Researcher: The target is a DUF2018 domain-containing protein from Bacteria, and these are the two chains.
Target sequence: MYNLFEDEDDIFQGSPKSKFLDIVFNANRDLVHAELERVMNRMAVLELLMQEHYGEEGIDRVIKSALFERADEVEFMTKNLYIESVGNVLTQNE
Starting binder sequence: MERRERLERIVRMALPKAVKLFEKVERLFDRSKNSSTRRILASFLISSFKYYISAFEEYSGDEVDEDYEVFVRMLREVKEEHQ

Predicted structure:
Amino acid sequence: MYNLFEDEDDIFQGSPKSKFLDIVFNANRDLVHAELERVMNRMAVLELLMQEHYGEEGIDRVIKSALFERADEVEFMTKNLYIESVGNVLTQNE
Amino acid sequence: MERRERLERIVRMALPKAVKLFEKVERLFDRSKNSSTRRILASFLISSFKYYISAFEEYSGDEVDEDYEVFVRMLREVKEEHQ
Repeated sequence: MYNLFEDEDDIFQGSPKSKFLDIVFNANRDLVHAELERVMNRMAVLELLMQEHYGEEGIDRVIKSALFERADEVEFMTKNLYIESVGNVLTQNE
Repeated sequence: MERRERLERIVRMALPKAVKLFEKVERLFDRSKNSSTRRILASFLISSFKYYISAFEEYSGDEVDEDYEVFVRMLREVKEEHQ
């Protein structure tokens, strides 16, 4: 299923994803690197914990199921995470 | 659990941390003297408030709750200060 609301061509309205990409491409590299590292470390911890519960193949299955069955919730959380990361970069830079 | 109820739960769980972040950005906006910096910070606040307002509208349906009204007020205040 193709979702046009996640498309990258919104030229009249900014989105959290678009704002994050603008920041990544135009901000001070060290600040963006710090934020990306924070996100990666968080993801690593979450994956380690999930492996203990589901096993490595189980994680992929749960993620795939959630992306399909809980799309609205994942969409909100994804955009919220973009908002948080942009805010972190903006406030670290000052 | 109904789709709207699940969305409401997720949004309400995210809200306290988001508000703290927005307050931090607002304080930085208030302290900043550089017009380009103020423009970027205001744009972030406006976009973020609109996103949350849209999320509130999606799960509330025809009813408007207190968080919606707070975010609408904050949006108006940032727009007025940004000029």
Every structure and every effect on binding discussed here is computed by a prediction model, not measured, and real binding may differ.

Researcher: Round one joins I10L + F71L. In the parent, I10 on the binder's first helix packs against the target's E73, F76 and M77, while F71 on the third helix has no steady contact with the target. I10L + F71L would impair recognition of the target. True?

Modeller: Not true; predicted recognition stays steady, and the parent is unchanged. L10 rests on the same three target residues, and L71 still touches nothing there. Leucine and isoleucine are similar in size and equally greasy, which probably explains why position 10 accepts either.

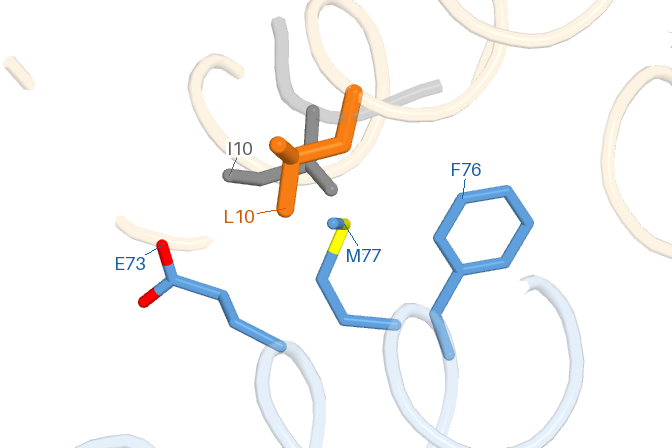
Close-up of I10L with the target's E73, F76 and M77; the old side chain is gray, the new one orange and the target's residues blue. Only one of the repeated predictions is pictured each time, with dashes for its possible hydrogen bonds; the discussion ignores those that don't recur across predictions.

Researcher: Next is L21V + I40T. L21, on helix 1, packs on the target's E84 and G87. I40, on helix 2, only grazes L90. Is this pair a gain-of-affinity substitution?

Modeller: No, predicted affinity is essentially unchanged, so the parent stays. The binder settles into a somewhat shifted pose. V21 keeps G87 but loses E84, and T40 makes only glancing contact with the target's L4 and L90. Valine is shorter than leucine, which likely accounts for the reduced reach at 21, but the loss doesn't show in the overall result.

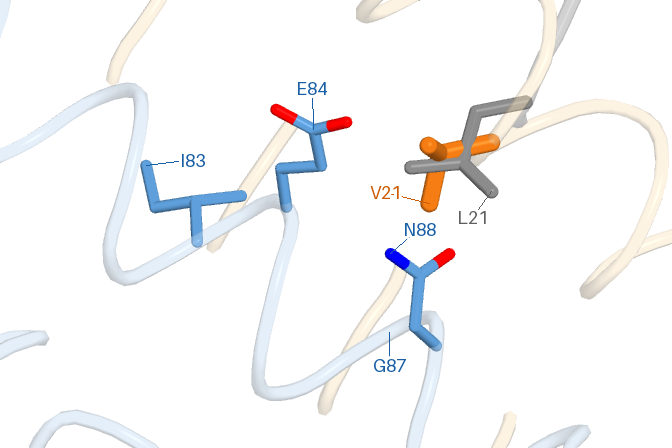
Close-up of L21V with the target's E84 and G87, and I83 and N88 also drawn.

Researcher: Then K17R + Y51F. K17 on helix 1 packs on the target's E84 and forms a salt bridge with it. Y51 on helix 2 packs on F76, K79 and I83. Is complex formation with the target favoured or disfavoured by this pair?

Modeller: Favoured, according to the prediction, and both replacements go into the parent. R17 keeps the salt bridge to E84, although it now also sits near a like charge, the target's R42. F51 holds all of the tyrosine's contacts and adds N80. Losing the hydroxyl makes ring 51 more hydrophobic, which may suit the greasy part of this patch. The two changes arrive together, so neither can claim the gain.

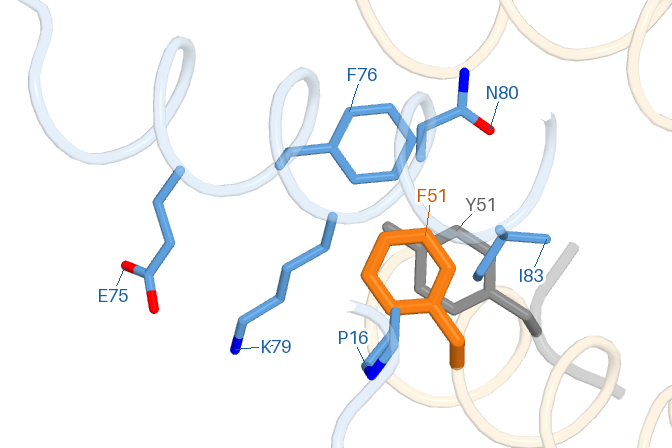
Close-up of Y51F with the target's F76, K79, N80 and I83 among the residues drawn.

Researcher: With that parent, take R3H + S48E. R3, near the start of helix 1, packs on the target's D72 and forms a salt bridge with it. S48, on helix 2, just grazes I83. I wonder how this pair affects the way the binder recognises the target.

Modeller: Recognition suffers badly in the prediction, and the parent stands. H3 still packs on D72, but with a hydrogen bond in place of the salt bridge. E48 now packs on I83. A likely problem is that glutamate brings a charge up against a greasy isoleucine, though the weaker pairing at position 3 could contribute too.

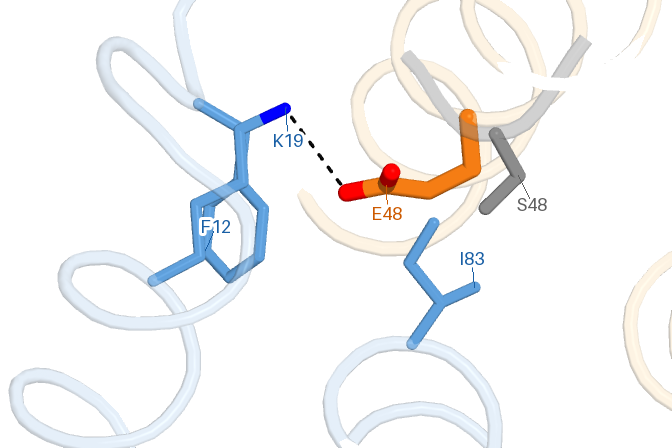
Close-up of S48E with the target's F12, K19 and I83.

Researcher: V11W + R17H stays on helix 1. V11 packs on the target's F76, and R17 holds its salt bridge with E84 while sitting close to R42. Tell me if this pair compromises binding.

Modeller: Yes, binding is predicted to be compromised, so the parent keeps V11 and R17. W11 still packs on F76, and H17 packs on E84 with a hydrogen bond instead of the salt bridge. Nearby, the binder's L7 gains D72 and E73, while S47 loses its packing on F12 and F51 loses N80. Tryptophan is much larger than valine, so one plausible reading is that it disturbs the fit around it.

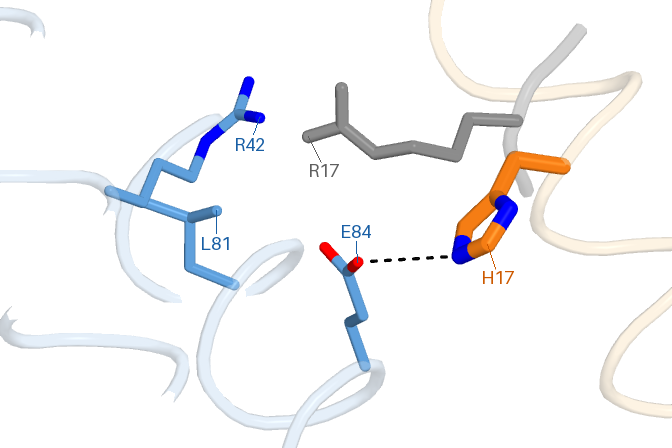
Close-up of R17H with the target's E84 and R42, and L81 also drawn.

Researcher: Now L21Y + S47Q. L21 packs on the target's E84 and G87. S47, on helix 2, packs on F12 and its side chain hydrogen-bonds to F12's backbone. Does the binder bind the target better with these?

Modeller: No, worse, by the prediction, and neither is kept. Y21 forms hydrogen bonds to the backbone of E84 and N88 and to N88's side chain, but no longer packs on E84 or G87. Q47 packs on D10 and F12 without the old hydrogen bond. Elsewhere, the binder's K24 lets go of T91 and R31 loses its salt bridge with E94. The new polar contacts apparently don't make up for what is given up.

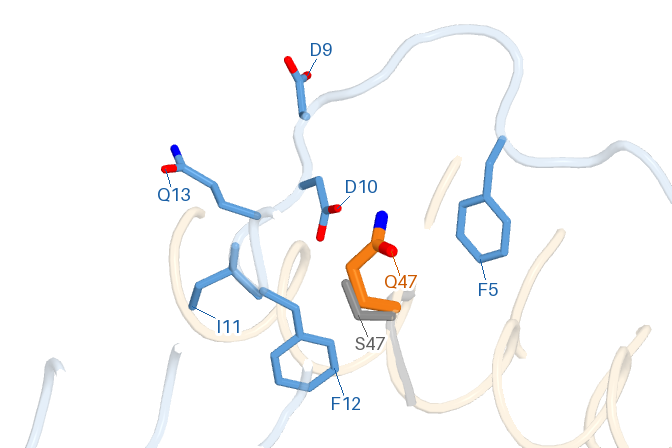
Close-up of S47Q with the target's D10 and F12 among the residues drawn.

Researcher: R39E + L41E puts two acids on helix 2. R39 has no steady contact with the target, and L41 packs on L90. R39E + L41E would impair recognition. True?

Modeller: True, recognition is predicted to be impaired, and the parent is unchanged. The pose shifts, E39 still touches nothing steadily, and E41 merely grazes L90. The binder's L28 does pick up L90, but S47 loses F12. A charged glutamate is a poor partner for a leucine, which probably explains the weakened contact at 41.

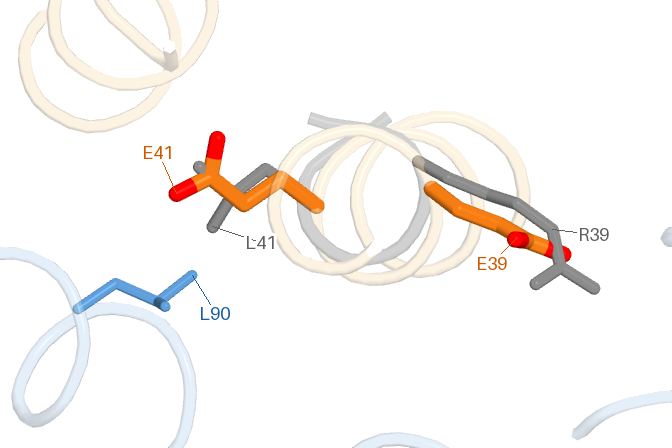
Close-up of R39E and L41E beside the target's L90, with the old binder laid onto the new pose.

Researcher: R39M + I53V is another helix 2 pair. Neither R39 nor I53 has a steady contact with the target. Is it a gain-of-affinity substitution?

Modeller: No, it is predicted to reduce affinity, and the parent stays. M39 and V53 touch the target no more than their predecessors did. Other binder residues rearrange: Y52 gains I83 and L7 gains D72 and E73, while F51 loses N80. Those contacts don't explain the drop.

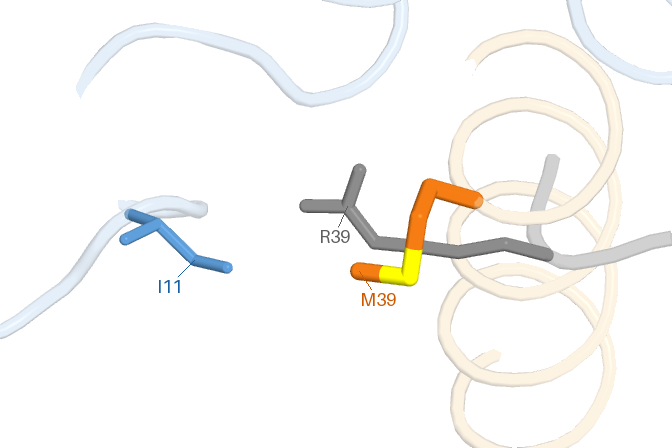
Close-up of R39M with the target's I11.

Researcher: Consider K50D + F51E. K50 on helix 2 only brushes the target's D10, while F51 packs on F76, K79, N80 and I83. Is complex formation favoured or disfavoured?

Modeller: Disfavoured, the model predicts, so K50 and F51 remain. The pose shifts. D50 has no steady contact, and E51 packs on P16 and I83 but leaves F76, K79 and N80. The binder's R39 finds a salt bridge with the target's D9, yet that isn't enough. Swapping an aromatic ring for a charged side chain in a partly greasy patch is the likelier cost, though K50D came along with it.

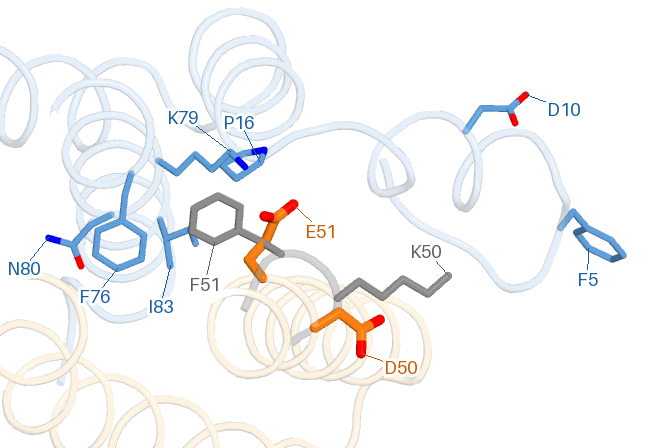
Close-up of F51E and K50D with the target's D10, P16, F76 and I83 among the residues drawn.

Researcher: What about R39Q + A55D? R39 has no steady contact, and A55, further along helix 2, packs on the target's F76. I'd like to understand the effect on recognition.

Modeller: Recognition suffers heavily in the prediction, and the parent is kept. The pose shifts. Q39 touches nothing steadily, and D55 still packs on F76, but the binder's Y52 loses F76 and F51 loses N80. Aspartate places a negative charge beside an aromatic ring where a small, neutral alanine had been, which is a reasonable suspect.

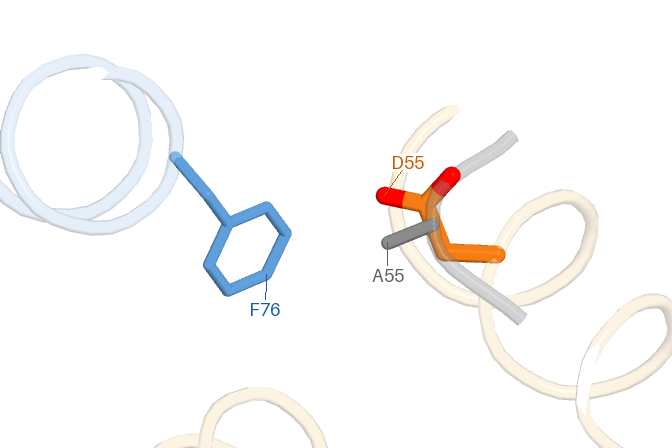
Close-up of A55D with the target's F76.

Researcher: I46L + K79F spans helices 2 and 3. Neither I46 nor K79 has a steady contact with the target. Tell me if this compromises binding.

Modeller: Yes, the predicted binding is compromised, and the parent carries on as before. L46 gains packing on F12, but F79 finds no partner. The pose shifts; S43 picks up the target's F5, while S47 loses F12. Position 46 seems to win its contact at a neighbour's expense, so a new greasy contact is no guarantee of a better whole.

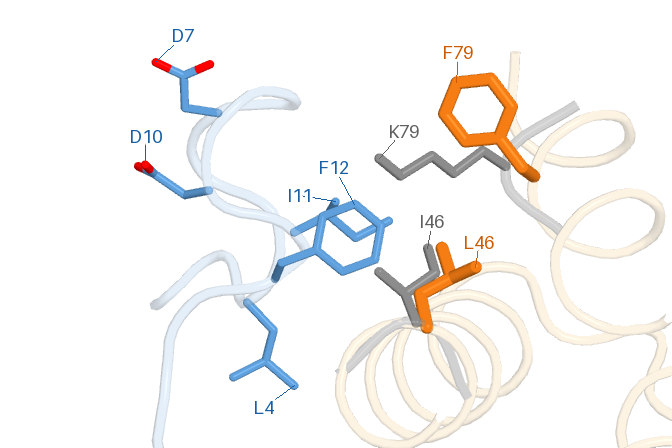
Close-up of I46L and K79F with the target's D10, I11 and F12 among the residues drawn.

Researcher: F51S + L75V returns to position 51. F51 packs on the target's F76, K79, N80 and I83, and L75 on helix 3 has no steady contact. Does the binder bind better?

Modeller: No, far worse, by the prediction, and the parent is unchanged. S51 only grazes P16 and I83, V75 touches nothing steadily, and the pose shifts. Y52 gains I83 without rescuing the design. Serine is small and polar, so it probably can't fill the space the ring occupied.

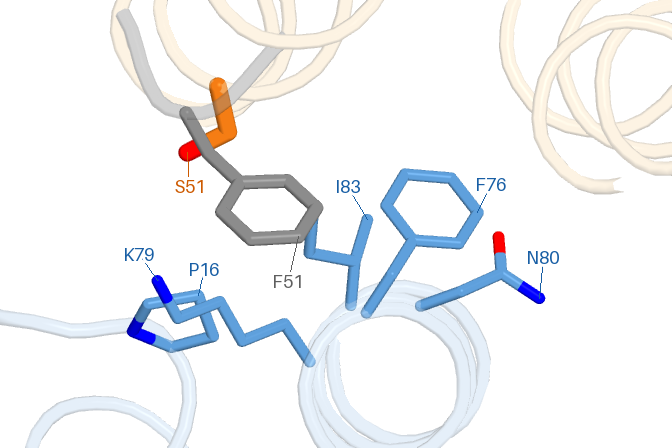
Close-up of F51S with the target's P16, F76, K79, N80 and I83.

Researcher: In S43G + I53V, S43 on helix 2 packs on the target's I11, and I53 has no steady contact. S43G + I53V would impair recognition. True?

Modeller: True, it is predicted to be impaired, and the parent keeps both old residues. G43 barely reaches I11, and V53 remains without a contact. Glycine has no side chain to offer and tends to loosen a helix, so it may hurt here. I53V has now appeared in two weaker pairs, however, and can't be cleared of blame.

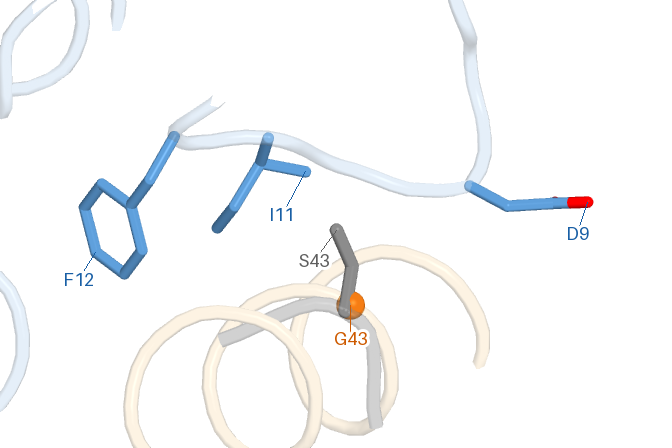
Close-up of S43G with the target's D9, I11 and F12.

Researcher: L21R + L41K places two basic residues where leucines sit. L21 packs on the target's E84 and G87, and L41 on L90. Is this a gain-of-affinity substitution?

Modeller: No, predicted affinity falls, and both leucines stay in the parent. R21 keeps E84 and G87. K41 forms a salt bridge with E94 but gives up its packing on L90, and the binder's R31 loses its own salt bridge with E94. The charge pairing seems to have moved from one residue to another, with a greasy contact lost on the way.

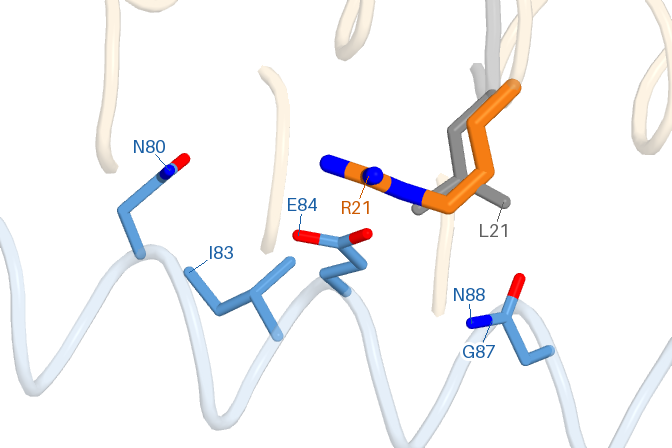
Close-up of L21R with the target's E84 and G87 among the residues drawn.

Researcher: L7G + I46V is quieter at the interface. L7 on helix 1 only skims the target's F76, and I46 has no steady contact. Is complex formation favoured or disfavoured?

Modeller: Disfavoured in the prediction, so the parent stays. G7 and V46 have no steady contact, and F51 loses N80. The direct contacts given up are small. Glycine's flexibility could weaken helix 1, but that is a guess the contacts can't confirm.

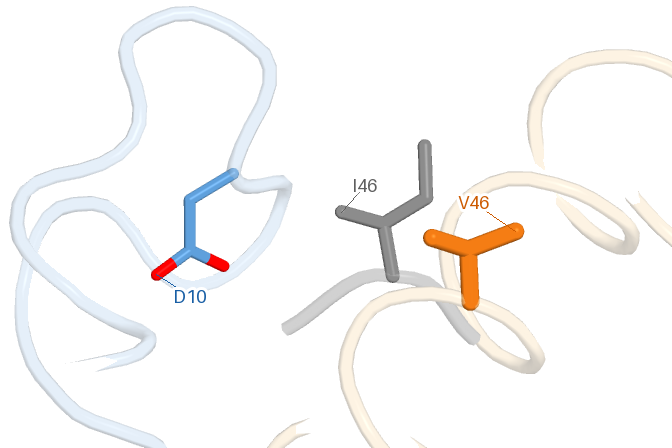
Close-up of I46V with the target's D10.

Researcher: Next, F22L + S47V. F22 on helix 1 packs on the target's I83. S47 packs on F12 and hydrogen-bonds to its backbone. How does recognition change?

Modeller: Recognition is predicted to improve, and the parent now takes F22L and S47V. The pose shifts. L22 only skims I83, while V47 packs on G14, S15 and K19. The binder's S43 gains a hydrogen bond to K19, and L7 gains D72 and E73. There are losses as well: R3 drops its salt bridge with D72, and L28 leaves T91 and E94. Valine's greasier side chain may favour the new packing at 47, but the pair can't be separated.

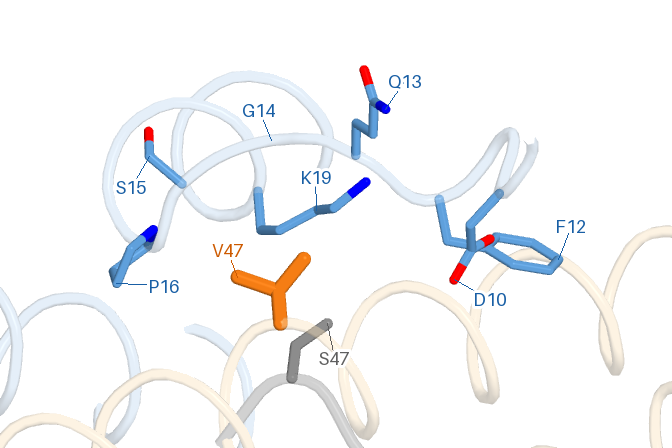
Close-up of S47V with the target's F12, G14, S15 and K19 among the residues drawn.

Researcher: From this parent, try A14R + S43W. A14 on helix 1 packs on the target's F76. S43 packs on F12 and hydrogen-bonds to K19. Tell me if binding is compromised.

Modeller: Yes, it is predicted to be compromised, and the parent is unchanged. R14 packs on F76, M77 and N80 and forms a salt bridge with E84, though it also sits near the like-charged R42. W43 packs on K19, F20 and I23. In the shifted pose, V47 loses G14, S15 and K19. Both newcomers are much larger than what they replace, so they may force the binder away from its earlier fit.

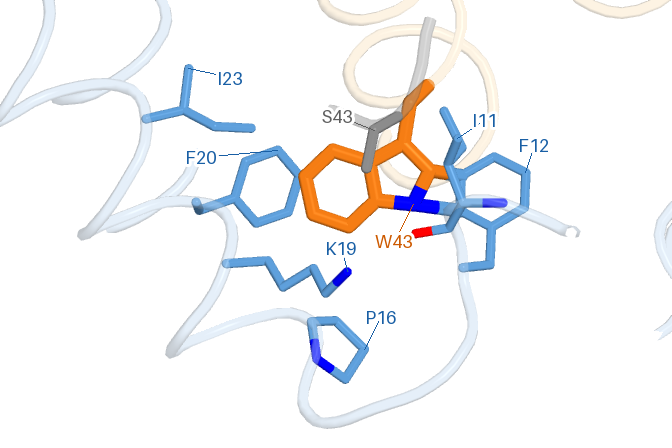
Close-up of S43W with the target's F12, K19, F20 and I23 among the residues drawn.

Researcher: I40R + H82Y, then. I40 on helix 2 has no steady contact, and H82, near the end of helix 3, packs on the target's F12. Does the binder bind better?

Modeller: Yes, better, the model predicts, and both join the parent. R40 forms a salt bridge with the target's D22, and Y82 packs on I11 instead of F12. L28 also recovers T91 and E94. Opposite charges meeting at 40 and 22 offer a sensible reason, although Y82 may share in the gain.

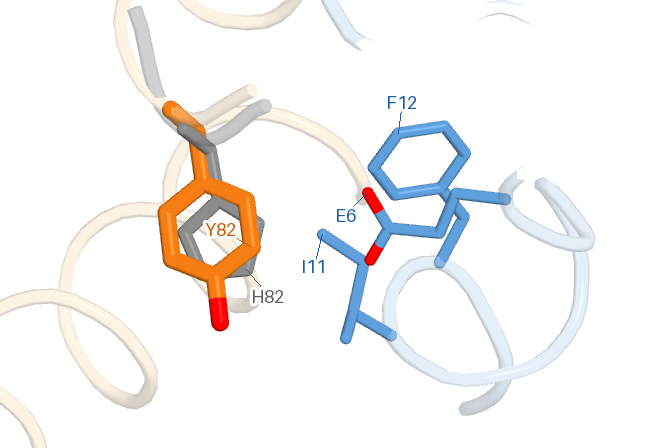
Close-up of H82Y with the target's E6, I11 and F12.

Researcher: And V11I + K79R? V11 packs on the target's F76, and K79 on helix 3 packs on F12. V11I + K79R would impair recognition. True?

Modeller: Not true; predicted recognition holds steady, and the parent stays as it is. I11 still packs on F76, while R79 barely meets F12. Both swaps are conservative, one greasy for greasy and one basic for basic, which fits the small effect.

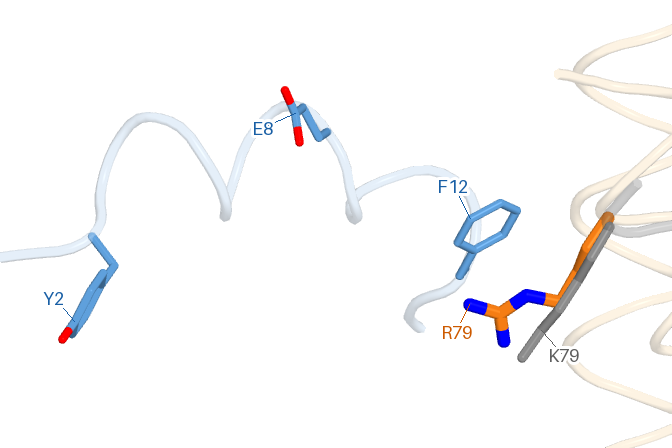
Close-up of K79R with the target's Y2, E8 and F12.

Researcher: Which design stands as the overall best?

Modeller: The parent from the I40R + H82Y round. It carries K17R, F22L, I40R, S47V, Y51F and H82Y, and is predicted to bind far better than the starting design.
Final binder sequence: MERRERLERIVRMALPRAVKLLEKVERLFDRSKNSSTRRRLASFLIVSFKFYISAFEEYSGDEVDEDYEVFVRMLREVKEEYQ

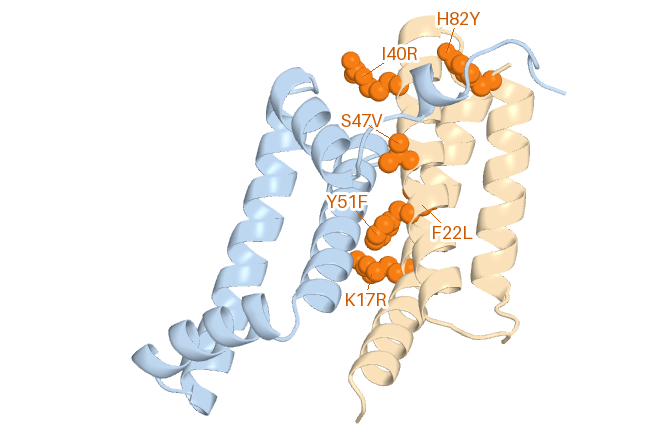
The whole final complex, with the target pale blue, the binder pale orange and the side chains that differ from the start shown as orange spheres.

Researcher: What does this target want from a binder?

Modeller: The predictions favor a greasy centre with charge pairs around it. On helix 1, positions 10, 11 and 14 face the target's F76. Position 10 takes isoleucine or leucine, and 11 takes valine or isoleucine; tryptophan at 11 and arginine at 14 appear only in weaker pairs. On helix 2, position 51 wants an aromatic ring, since glutamate and serine both coincide with losses, and A55 is best left small and uncharged beside F76.

Leucine suits position 41, against L90, better than glutamate or lysine seem to. At 21, leucine or valine is safer than tyrosine or arginine, even though those two make contacts of their own. Serine at 48 looks preferable to glutamate near I83, and serine at 43 to glycine or tryptophan. Valine at 47 came with a gain, whereas glutamine there came with a loss.

For charge, the predictions favor basic residues facing the target's acids: R6 with E73, R17 with E84, R31 with E94 and R40 with D22. Histidine at 17 appears only in a weaker pair.

What to avoid is an acid in the greasy patch, a bulky residue in a snug spot, or a new contact that costs its neighbours theirs. Most of these replacements were tried in pairs, so the lessons about single positions remain tentative.